The binder covered a surface of ferrous iron transport protein A from Calditrichota where a helix and its following loop lay beside a set of β-strands. Leucine and aromatic side chains ran through this patch, with arginines, a lysine and acidic residues around them.

Target sequence: METRKRLTELLPGDQAIISKIEFADGETVRLRDLGLNEGIPVRVVRYAPLGDPIEIKFRGFYLSMRKAIARHVLVAESEKAADEVTAL

Starting antibody Fv (VH and VL): VH: QVQLVESGGGLVKPGGSLRLSCAASGFTFSKSEMNWVRQAPGKGLEWVGRIETKADGGTTDHAAPVKGRFAISRDDSENTLYLQMNSLKTEDTAVYYCTTFHITLDSGKLSLMFVWGQGTMVTVSS VL: DIQMTQSPSSLSASVGDRVTITCRAGQSISKVLNWYQQKPGKAPKLLIYAADNLKSGVPSRFSGSGSGTDFTLTISSLQREDFATYYCQQQMEYWSFGGGTKVEIK

Modelled complex:
């Protein structure tokens, strides 16, 4: 059984599937508005030089976000395969 | 300051080949996913393809009409995006643009880095 | 491949009119939809990103709305410089553009 991690606990290059987005009022709504929902595969691209923000990629575009927001995203790590997952 | 400049367009016969270049400046090219978009004279905008960053595997995807004929590549050391066009057809006649799009979410607020080049004209004609 | 259906394909309007352009996605794209303005001989200009976010420097008479499959660009009071062709674009699964809406002076 894989242990759930926060998105901010992943390293650059890691792939994961979003398992839950914890409630954080309007910030959660903004993530869902951008199509970032449970079941969506993501890849951590990089952290800025000072460690914040985090940049992720999911199909369609890159998104940079503050760690304060990203820590509310729970993920289940996946193999480091292509980011191919069901068409969204 | 932030700029994309396309070059390499011109007249070519059907069945020919052409390579377009897109020179980037004023932003971190190596960390940007890049896209090609085209527009035939008097027609709408059409996505041609994209290339991911090297960190994301450098993979490419192409629109169906050009798949197998066009190839996208990048040279991060020269901040340059390329579009290799082979087996050209008259319907490939268009202005070709390179572009990139990056959204940042900070405390519920979105902000944007968006760059679109001026375009280079490709004419495929006998 | 997400089809984007834009309507109308053209419209005629006068300065001061309220103009509404619609775009429908073939499947849900959440709010991952952008609006562009293009004048003849020029590259497209981004107006609105992520359905309802006005790009810096774009006049406030432009607004966007919608989520899921149905989206609207509104120009609250049309100006002379707004006569152009407008495109919607989804960014959820690769990119695809609507067919465009030409806004012409009446």
């Amino acid at each position: 059984m894989e242990t759930r991690k926060r998105l901010t606990e992943l390293l650059p290059g890691d792939q994961a599937i979003i398992s839950k987005i914890e409630f954080a009022d309007g910030e959660t709504v903004r993530l869902r508005d951008l199509g970032l929902n449970e079941g969506i595969p993501v890849r951590v691209v990089r952290y800025a030089p000072l460690g914040d923000p985090i940049e992720i990629k999911f199909r369609g575009f890159y998104l940079s976000m503050r760690k304060a927001i990203a820590r509310h995203v729970l993920v289940a790590e996946s193999e480091k395969a292509a980011d191919e997952v069901t068409a969204l | 300051q932030v700029q994309l400049v396309e070059s390499g367009g011109g007249l070519v016969k059907p069945g020919g080949s052409l390579r377009l270049s897109c020179a980037a400046s004023g932003f971190t090219f190596s960390k940007s996913e890049m896209n090609w978009v085209r527009q035939a004279p008097g027609k709408g905008l059409e996505w041609v393809g994209r290339i991911e960053t090297k960190a994301d595997g450098g993979t490419t995807d192409h629109a169906a009409p050009v798949k197998g004929r066009f190839a996208i590549s990048r040279d991060d050391s020269e901040n340059t995006l390329y579009l290799q066009m082979n087996s050209l057809k008259t319907e490939d006649t268009a202005v070709y643009y390179c572009t990139t799009f990056h959204i940042t979410l900070d405390s519920g607020k979105l902000s944007l880095m968006f760059v679109w080049g001026q375009g280079t004209m490709v004419t495929v004609s006998s | 491949d997400i089809q984007m259906t834009q309507s109308p394909s053209s419209l005629s309007a006068s300065v001061g009119d309220r103009v509404t352009i619609t775009c429908r996605a073939g499947q849900s794209i959440s709010k991952v939809l952008n609006w562009y303005q293009q004048k003849p001989g020029k590259a497209p200009k981004l107006l609105i990103y992520a359905a309802d976010n006005l790009k810096s420097g774009v006049p406030s008479r432009f607004s966007g709305s919608g989520s899921g499959t149905d989206f609207t660009l509104t120009i609250s009071s049309l100006q002379r410089e707004d006569f152009a062709t407008y495109y919607c674009q989804q960014q959820m699964e690769y990119w695809s553009f609507g067919g465009g809406t030409k806004v012409e002076i009446k």

Residues were numbered sequentially along each chain, not by an antibody convention. The structures and every effect on binding were computed by a predictive model, and none was measured.

The first mutant combined heavy-chain E33P, I103F and G108D, and ranked far lower than the starting design. Originally, heavy-chain Glu33 formed a salt bridge with target Lys57, while heavy-chain Ile103 lay against target Phe61 and Leu63 and paired its backbone with target Ser64. The backbone of heavy-chain Gly108 hydrogen-bonded to target Arg30. The mutant could not be placed reliably on the target, so the loss could not be traced to one change.

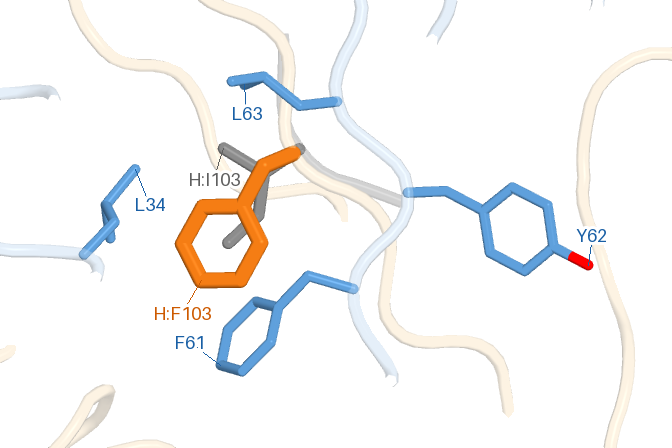
Heavy-chain I103F is shown near target Phe61 and Leu63, with the old side chain in gray, the new one in orange and target residues in blue. Dashes in these pictures mark polar contacts in a single prediction; only those that persist from model to model count as bonds in the text.

Heavy-chain T53P left predicted affinity essentially unchanged. Proline rested against target Tyr62 as threonine had, suggesting that either compact side chain could supply this contact. The starting design remained the current lead.

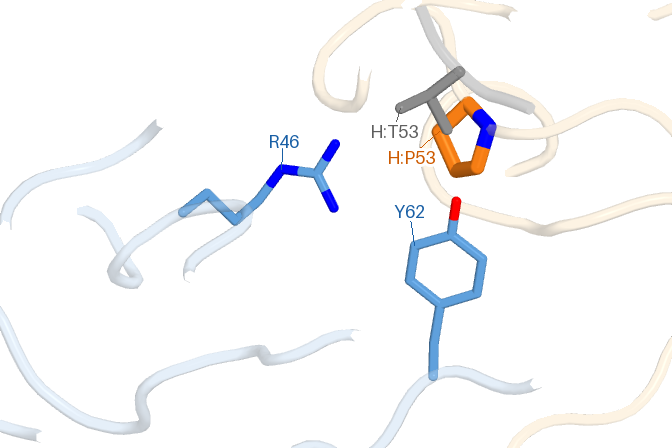
Heavy-chain T53P is shown beside target Arg46 and Tyr62.

A mutant carrying heavy-chain K31Y and R50D with light-chain M92T underperformed in silico. In the current lead, heavy-chain Lys31 and Arg50 sat near like charges, target Arg46 and Lys57 respectively, and light-chain Met92 touched target Gly35. Relieving such repulsion would ordinarily be favorable, but no dependable model of the complex emerged to explain the result.

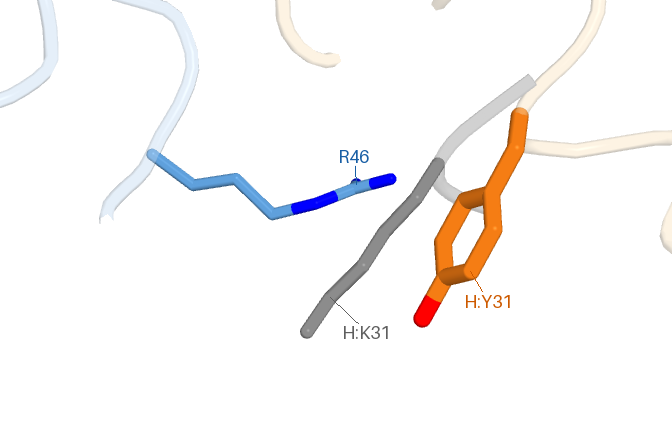
Heavy-chain K31Y is shown next to target Arg46.

Heavy-chain S107G with light-chain S30F and M92L increased predicted affinity, and this mutant became the current lead. Light-chain Ser30 had contacted only target Asp33, whereas phenylalanine also reached Gly35 and Arg59. Light-chain residue 92 exchanged its contact with target Gly35 for one with Arg59. Heavy-chain Gly107 made a backbone hydrogen bond to target Glu27, which serine had only grazed. Nonpolar packing around Arg59 may have helped offset losses elsewhere, including the salt bridge from heavy-chain Glu33 to target Lys57, although no change was tested alone.

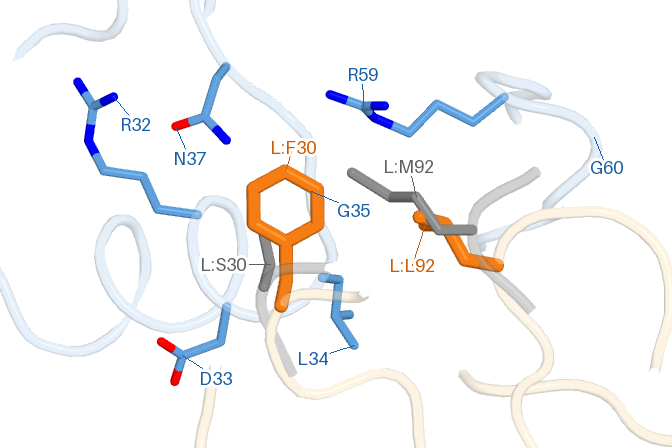
Light-chain S30F and M92L are shown with target Asp33, Gly35 and Arg59.

Predicted affinity fell sharply with heavy-chain T59Y, L105I and G108S plus light-chain L92F. Heavy-chain Leu105 had nestled among target Arg30, Leu31 and Ile69, and the heavy-chain Gly108 backbone had bonded to target Glu27 and Arg30. Light-chain Leu92 had met target Arg59, while heavy-chain Thr59 was peripheral. Isoleucine branches closer to the backbone than leucine and may have fitted poorly, but the modelled complex was too uncertain to confirm this.

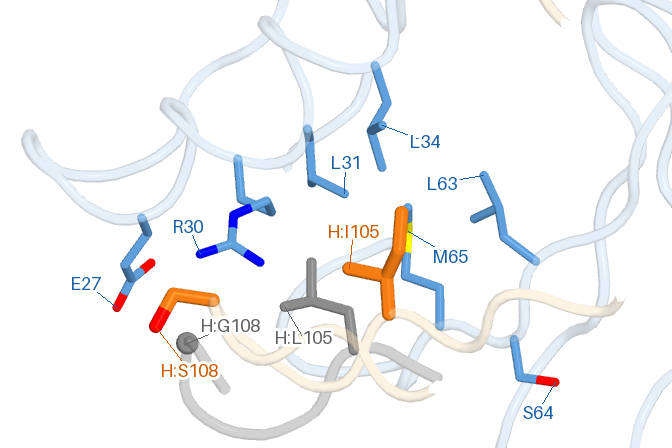
Heavy-chain L105I and G108S are shown with target Glu27, Arg30, Leu31 and Ser64.

The light-chain pair F30H and K31N ranked far below the current lead. Light-chain Phe30 had spanned target Asp33, Gly35 and Arg59, and light-chain Lys31 had held Asp33 through both a salt bridge and a backbone hydrogen bond. The new contacts could not be established, but a more polar ring and the loss of the positive charge plausibly suited this end of the target helix less well.

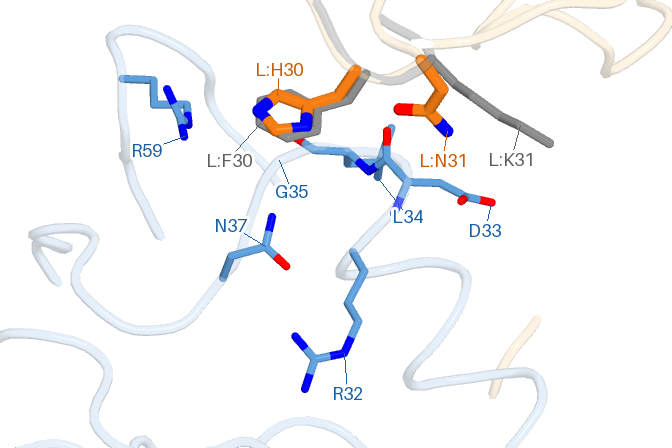
Light-chain F30H and K31N are overlaid on the earlier design's pose near target Asp33, Gly35 and Arg59.

Together, heavy-chain A55R and light-chain V32I were expected to hurt binding. Heavy-chain Ala55 had made no consistent contact, and arginine merely brushed target Val45. Light-chain Ile32 kept valine's contacts with target Leu34 and Phe61. The contacts did not explain the decline.

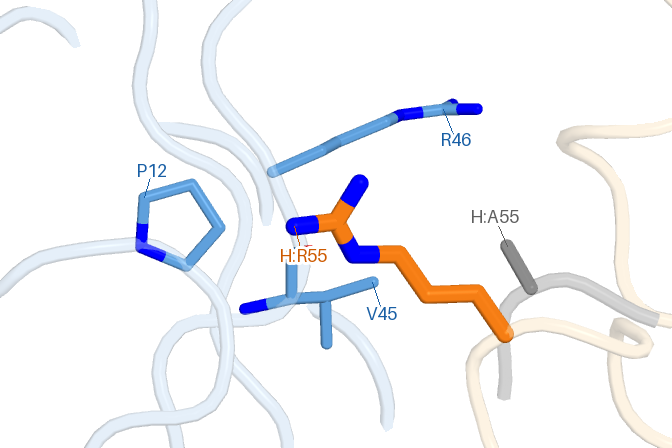
Heavy-chain A55R is shown near target Val45 and Arg46.

Heavy-chain D106Y and G107R, combined with light-chain F30L, decreased predicted affinity. Heavy-chain Tyr106 touched target Pro53 but gave up aspartate's salt bridge to target Arg66, and heavy-chain Arg107 lacked glycine's hydrogen bond to target Glu27. Light-chain Leu30 retained target Asp33 without reaching Gly35 or Arg59. These losses apparently outweighed a restored salt bridge between heavy-chain Glu33 and target Lys57.

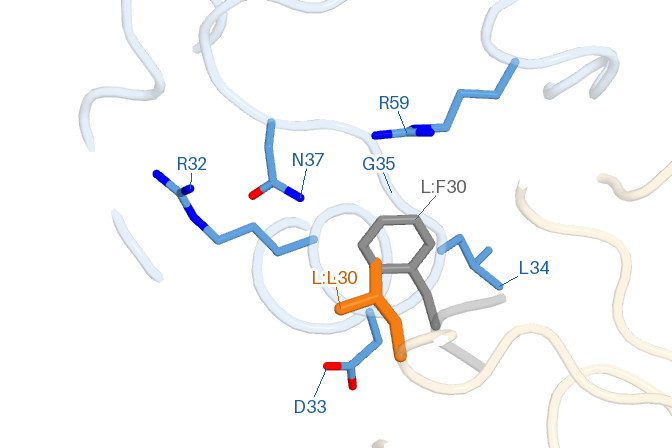
Light-chain F30L is shown with target Asp33, Gly35 and Arg59.

The single change heavy-chain K31H outperformed the current lead in silico and was carried forward. Lysine had only skimmed target Arg46, whereas histidine lay against it and added a hydrogen bond involving the backbone. Heavy-chain His102 also gained contact with target Ser64. A largely neutral ring probably made a better neighbor for arginine than another positive charge did.

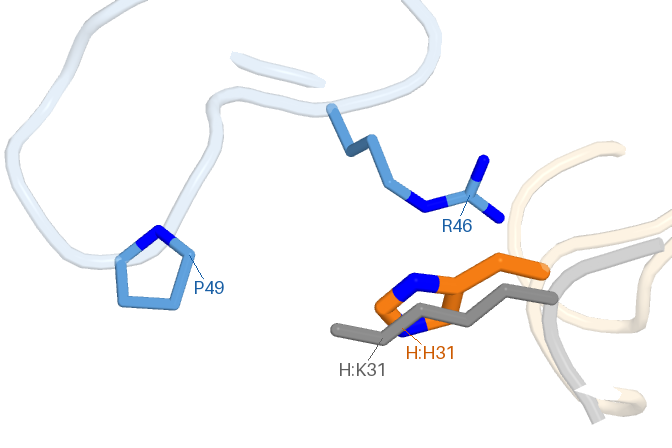
Heavy-chain K31H is shown beside target Arg46 and Pro49.

With heavy-chain G108D and light-chain Q91W, the design ranked far higher and became the current lead. Heavy-chain Asp108 preserved glycine's backbone hydrogen bond to target Arg30 and added contact with target Gly26 and Glu27. Light-chain Trp91 met target Phe61 as glutamine had, but offered a broad aromatic surface. Elsewhere, heavy-chain His102 bonded to target Glu55, heavy-chain Leu110 regained target Leu34, and light-chain Leu92 paired its backbone with target Gly60, while backbone hydrogen bonds to target Arg46 and Arg66 were lost. Better burial of the hydrophobic patch was a plausible explanation, though the effects of the two changes could not be separated.

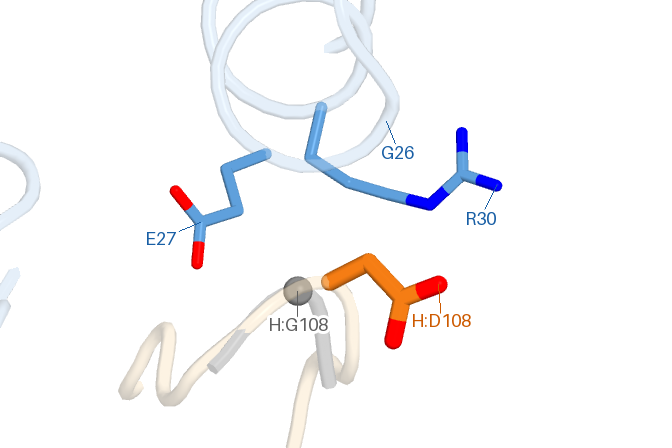
Heavy-chain G108D is shown with target Gly26, Glu27 and Arg30.

Heavy-chain S30T, L105G and G107S with light-chain V32I ranked lower. Heavy-chain Gly105 kept the backbone bond to target Ser64 but lost leucine's packing against target Arg30, Leu31 and Ile69. The binder shifted, with heavy-chain Ser107 now meeting target Glu27, Arg30 and Leu31, and light-chain residue 32 trading target Phe61 for Arg59. Heavy-chain Thr30 made no lasting contact. Removal of the leucine anchor may have allowed this movement.

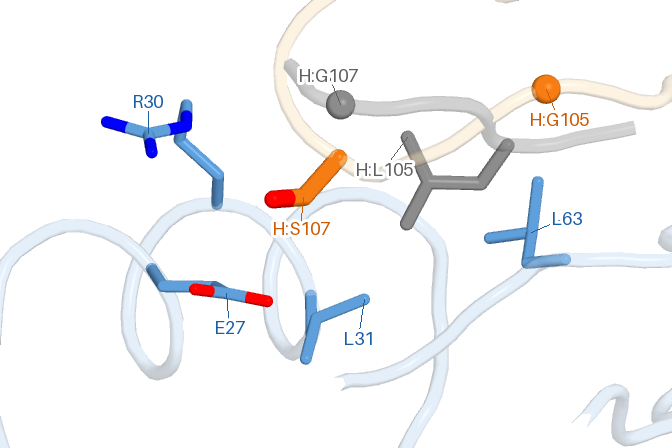
Heavy-chain L105G and G107S are shown near target Glu27, Arg30 and Leu31, with the old binder overlaid on the new pose.

A large drop in predicted affinity followed heavy-chain L105Y and D108G with light-chain A50K.

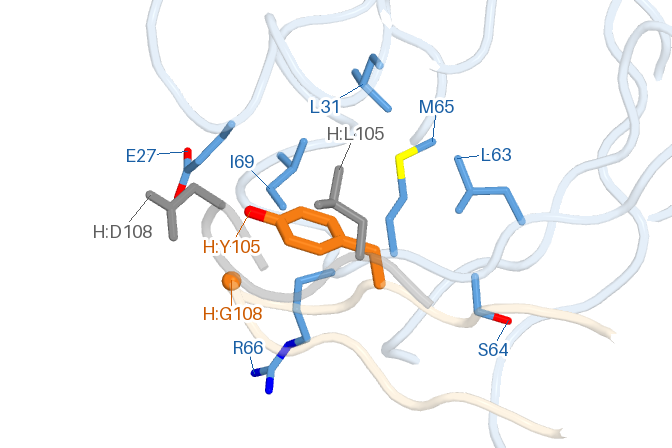
Heavy-chain L105Y and D108G are overlaid on the earlier design's pose near target Glu27, Leu31 and Ile69.

Heavy-chain G107V with light-chain F30Y and L92A underperformed by a wide margin in silico. Heavy-chain Val107, like glycine, made only glancing contacts. Light-chain Tyr30 retained the ring's contacts with target Gly35 and Arg59 and added a hydrogen bond to the latter. Light-chain Ala92, however, lost leucine's packing on target Arg59 and its backbone bond to target Gly60, and heavy-chain contacts with target Gly26, Leu34 and Glu55 were also lost. Shortening the leucine may have loosened the wider interface.

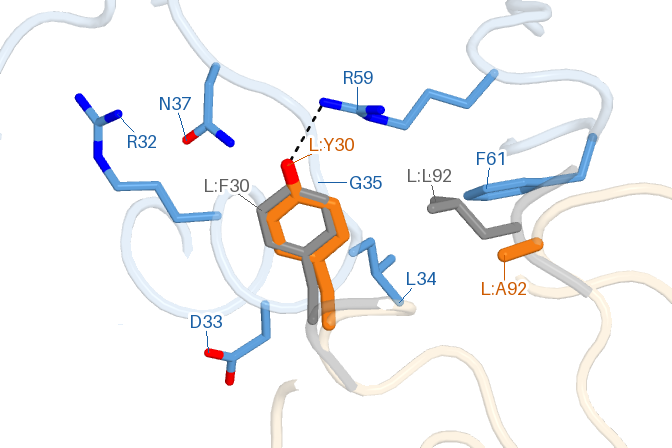
Light-chain F30Y and L92A are shown with target Gly35, Arg59 and Phe61.

The heavy-chain changes E33A, T53P, A55P and D56M were expected to help, and all entered the current lead. Heavy-chain Asp56 had formed salt bridges with target Arg43 and Lys57 and a hydrogen bond with target Tyr62. Methionine instead lay across these residues and target Val45, while heavy-chain Glu52 took up a hydrogen bond to Tyr62. Heavy-chain Ala33 kept glutamate's contact with that tyrosine, heavy-chain Pro53 met it more closely than threonine had, and heavy-chain Pro55 stayed clear of the target. The combined result suggested that these strands, despite their charges, could accept nonpolar packing in place of salt bridges.

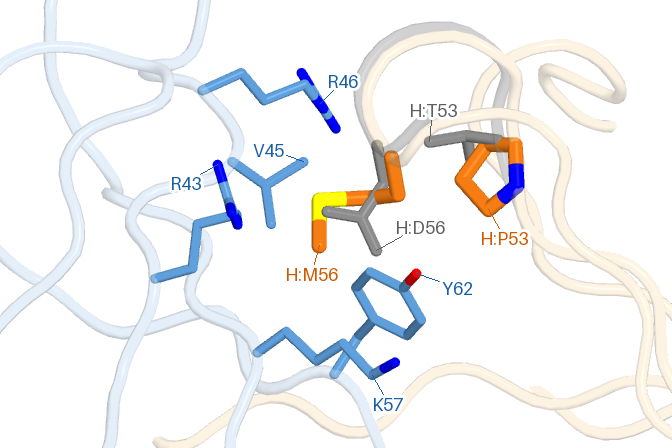
Heavy-chain D56M and T53P are shown with target Arg43, Val45, Lys57 and Tyr62.

Combining heavy-chain G107I with light-chain F30V, K31H and L92N greatly decreased predicted affinity. Heavy-chain Gly107 had been marginal to the interface, but light-chain Phe30 and Leu92 had both pressed against target Arg59, and light-chain Lys31 had engaged target Asp33. No trustworthy arrangement was obtained for the mutant, so reduced nonpolar cover around Arg59 remained only a possible cause.

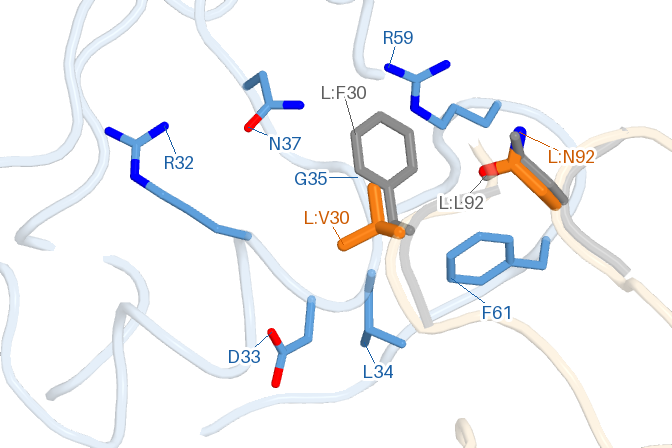
Light-chain F30V and L92N are overlaid on the earlier design's pose near target Gly35, Arg59 and Phe61.

The mutant with heavy-chain E52N and M56R and light-chain V32E ranked much lower. Heavy-chain Glu52 had paired with target Lys57, heavy-chain Met56 had lain against target Arg43 and Lys57, and light-chain Val32 had covered target Leu34 and Phe61. The new geometry was unresolved, but the changes would have removed a salt bridge, brought positive charges together and set an acid against hydrophobic residues, any of which could have contributed.

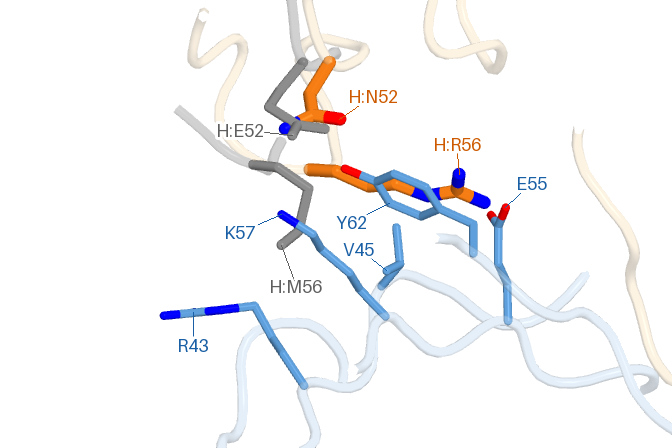
Heavy-chain M56R and E52N are overlaid on the earlier design's pose near target Arg43, Lys57 and Tyr62.

Heavy-chain E52R and I103L ranked about level with the current lead and were not retained. Heavy-chain Arg52 replaced the salt bridge to target Lys57 with a like-charge approach, but hydrogen-bonded to the backbone of target Ala87 and Leu88. Heavy-chain Leu103 kept isoleucine's contacts with target Leu63 and Ser64 and added Leu34 and Phe61, while its neighbors lost packing on target Glu55 and Ser64. Gains and losses appeared to cancel.

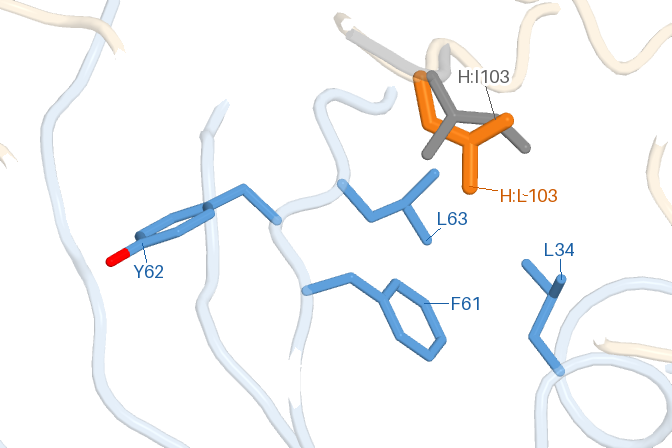
Heavy-chain I103L is shown with target Leu34, Phe61 and Leu63.

The best design overall carried heavy-chain K31H, E33A, T53P, A55P, D56M, S107G and G108D with light-chain S30F, Q91W and M92L. It ranked far higher than the starting design, and its interface was predicted with confidence.

Final sequence: VH: QVQLVESGGGLVKPGGSLRLSCAASGFTFSHSAMNWVRQAPGKGLEWVGRIEPKPMGGTTDHAAPVKGRFAISRDDSENTLYLQMNSLKTEDTAVYYCTTFHITLDGDKLSLMFVWGQGTMVTVSS VL: DIQMTQSPSSLSASVGDRVTITCRAGQSIFKVLNWYQQKPGKAPKLLIYAADNLKSGVPSRFSGSGSGTDFTLTISSLQREDFATYYCQQWLEYWSFGGGTKVEIK

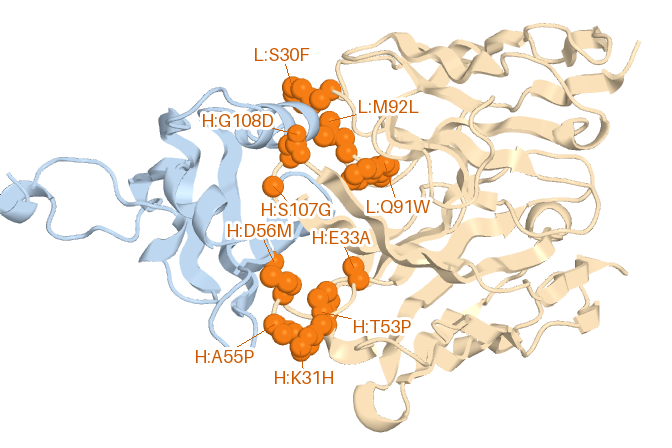
The final complex is shown with the target in pale blue, the binder in pale orange and the side chains that differ from the start as orange spheres.

Overall, the predictions favored a heavy-chain CDR3 loop that paired its backbone with target Ser64 through residues 103 and 105. Isoleucine or leucine suited heavy-chain position 103, and leucine at 105 fitted among target Arg30, Leu31 and Ile69. Mutants with isoleucine, glycine or tyrosine at 105 all ranked lower, although always alongside other changes. The tyrosine mutant, which also removed the heavy-chain Asp108 side chain and put a light-chain lysine near target Leu34, gave no reliable complex, so crowding there was only an inference. Heavy-chain Gly107, Asp108 and Leu110 completed the preferred loop along the target helix.

On the strands, the predictions favored histidine over lysine at heavy-chain position 31, opposite target Arg46, the only gain isolated to one change. They also favored heavy-chain Met56 with compact neighbors around target Tyr62. In the light chain, the preferred set was Phe30 and Leu92 against target Arg59, Lys31 at target Asp33, and Val32 and Trp91 on target Phe61. The combinations to avoid were those that reshaped the heavy-chain Leu105 anchor, made these light-chain hydrophobic residues smaller or more polar, or placed arginine at heavy-chain position 55 or 56 beside the target's basic strands.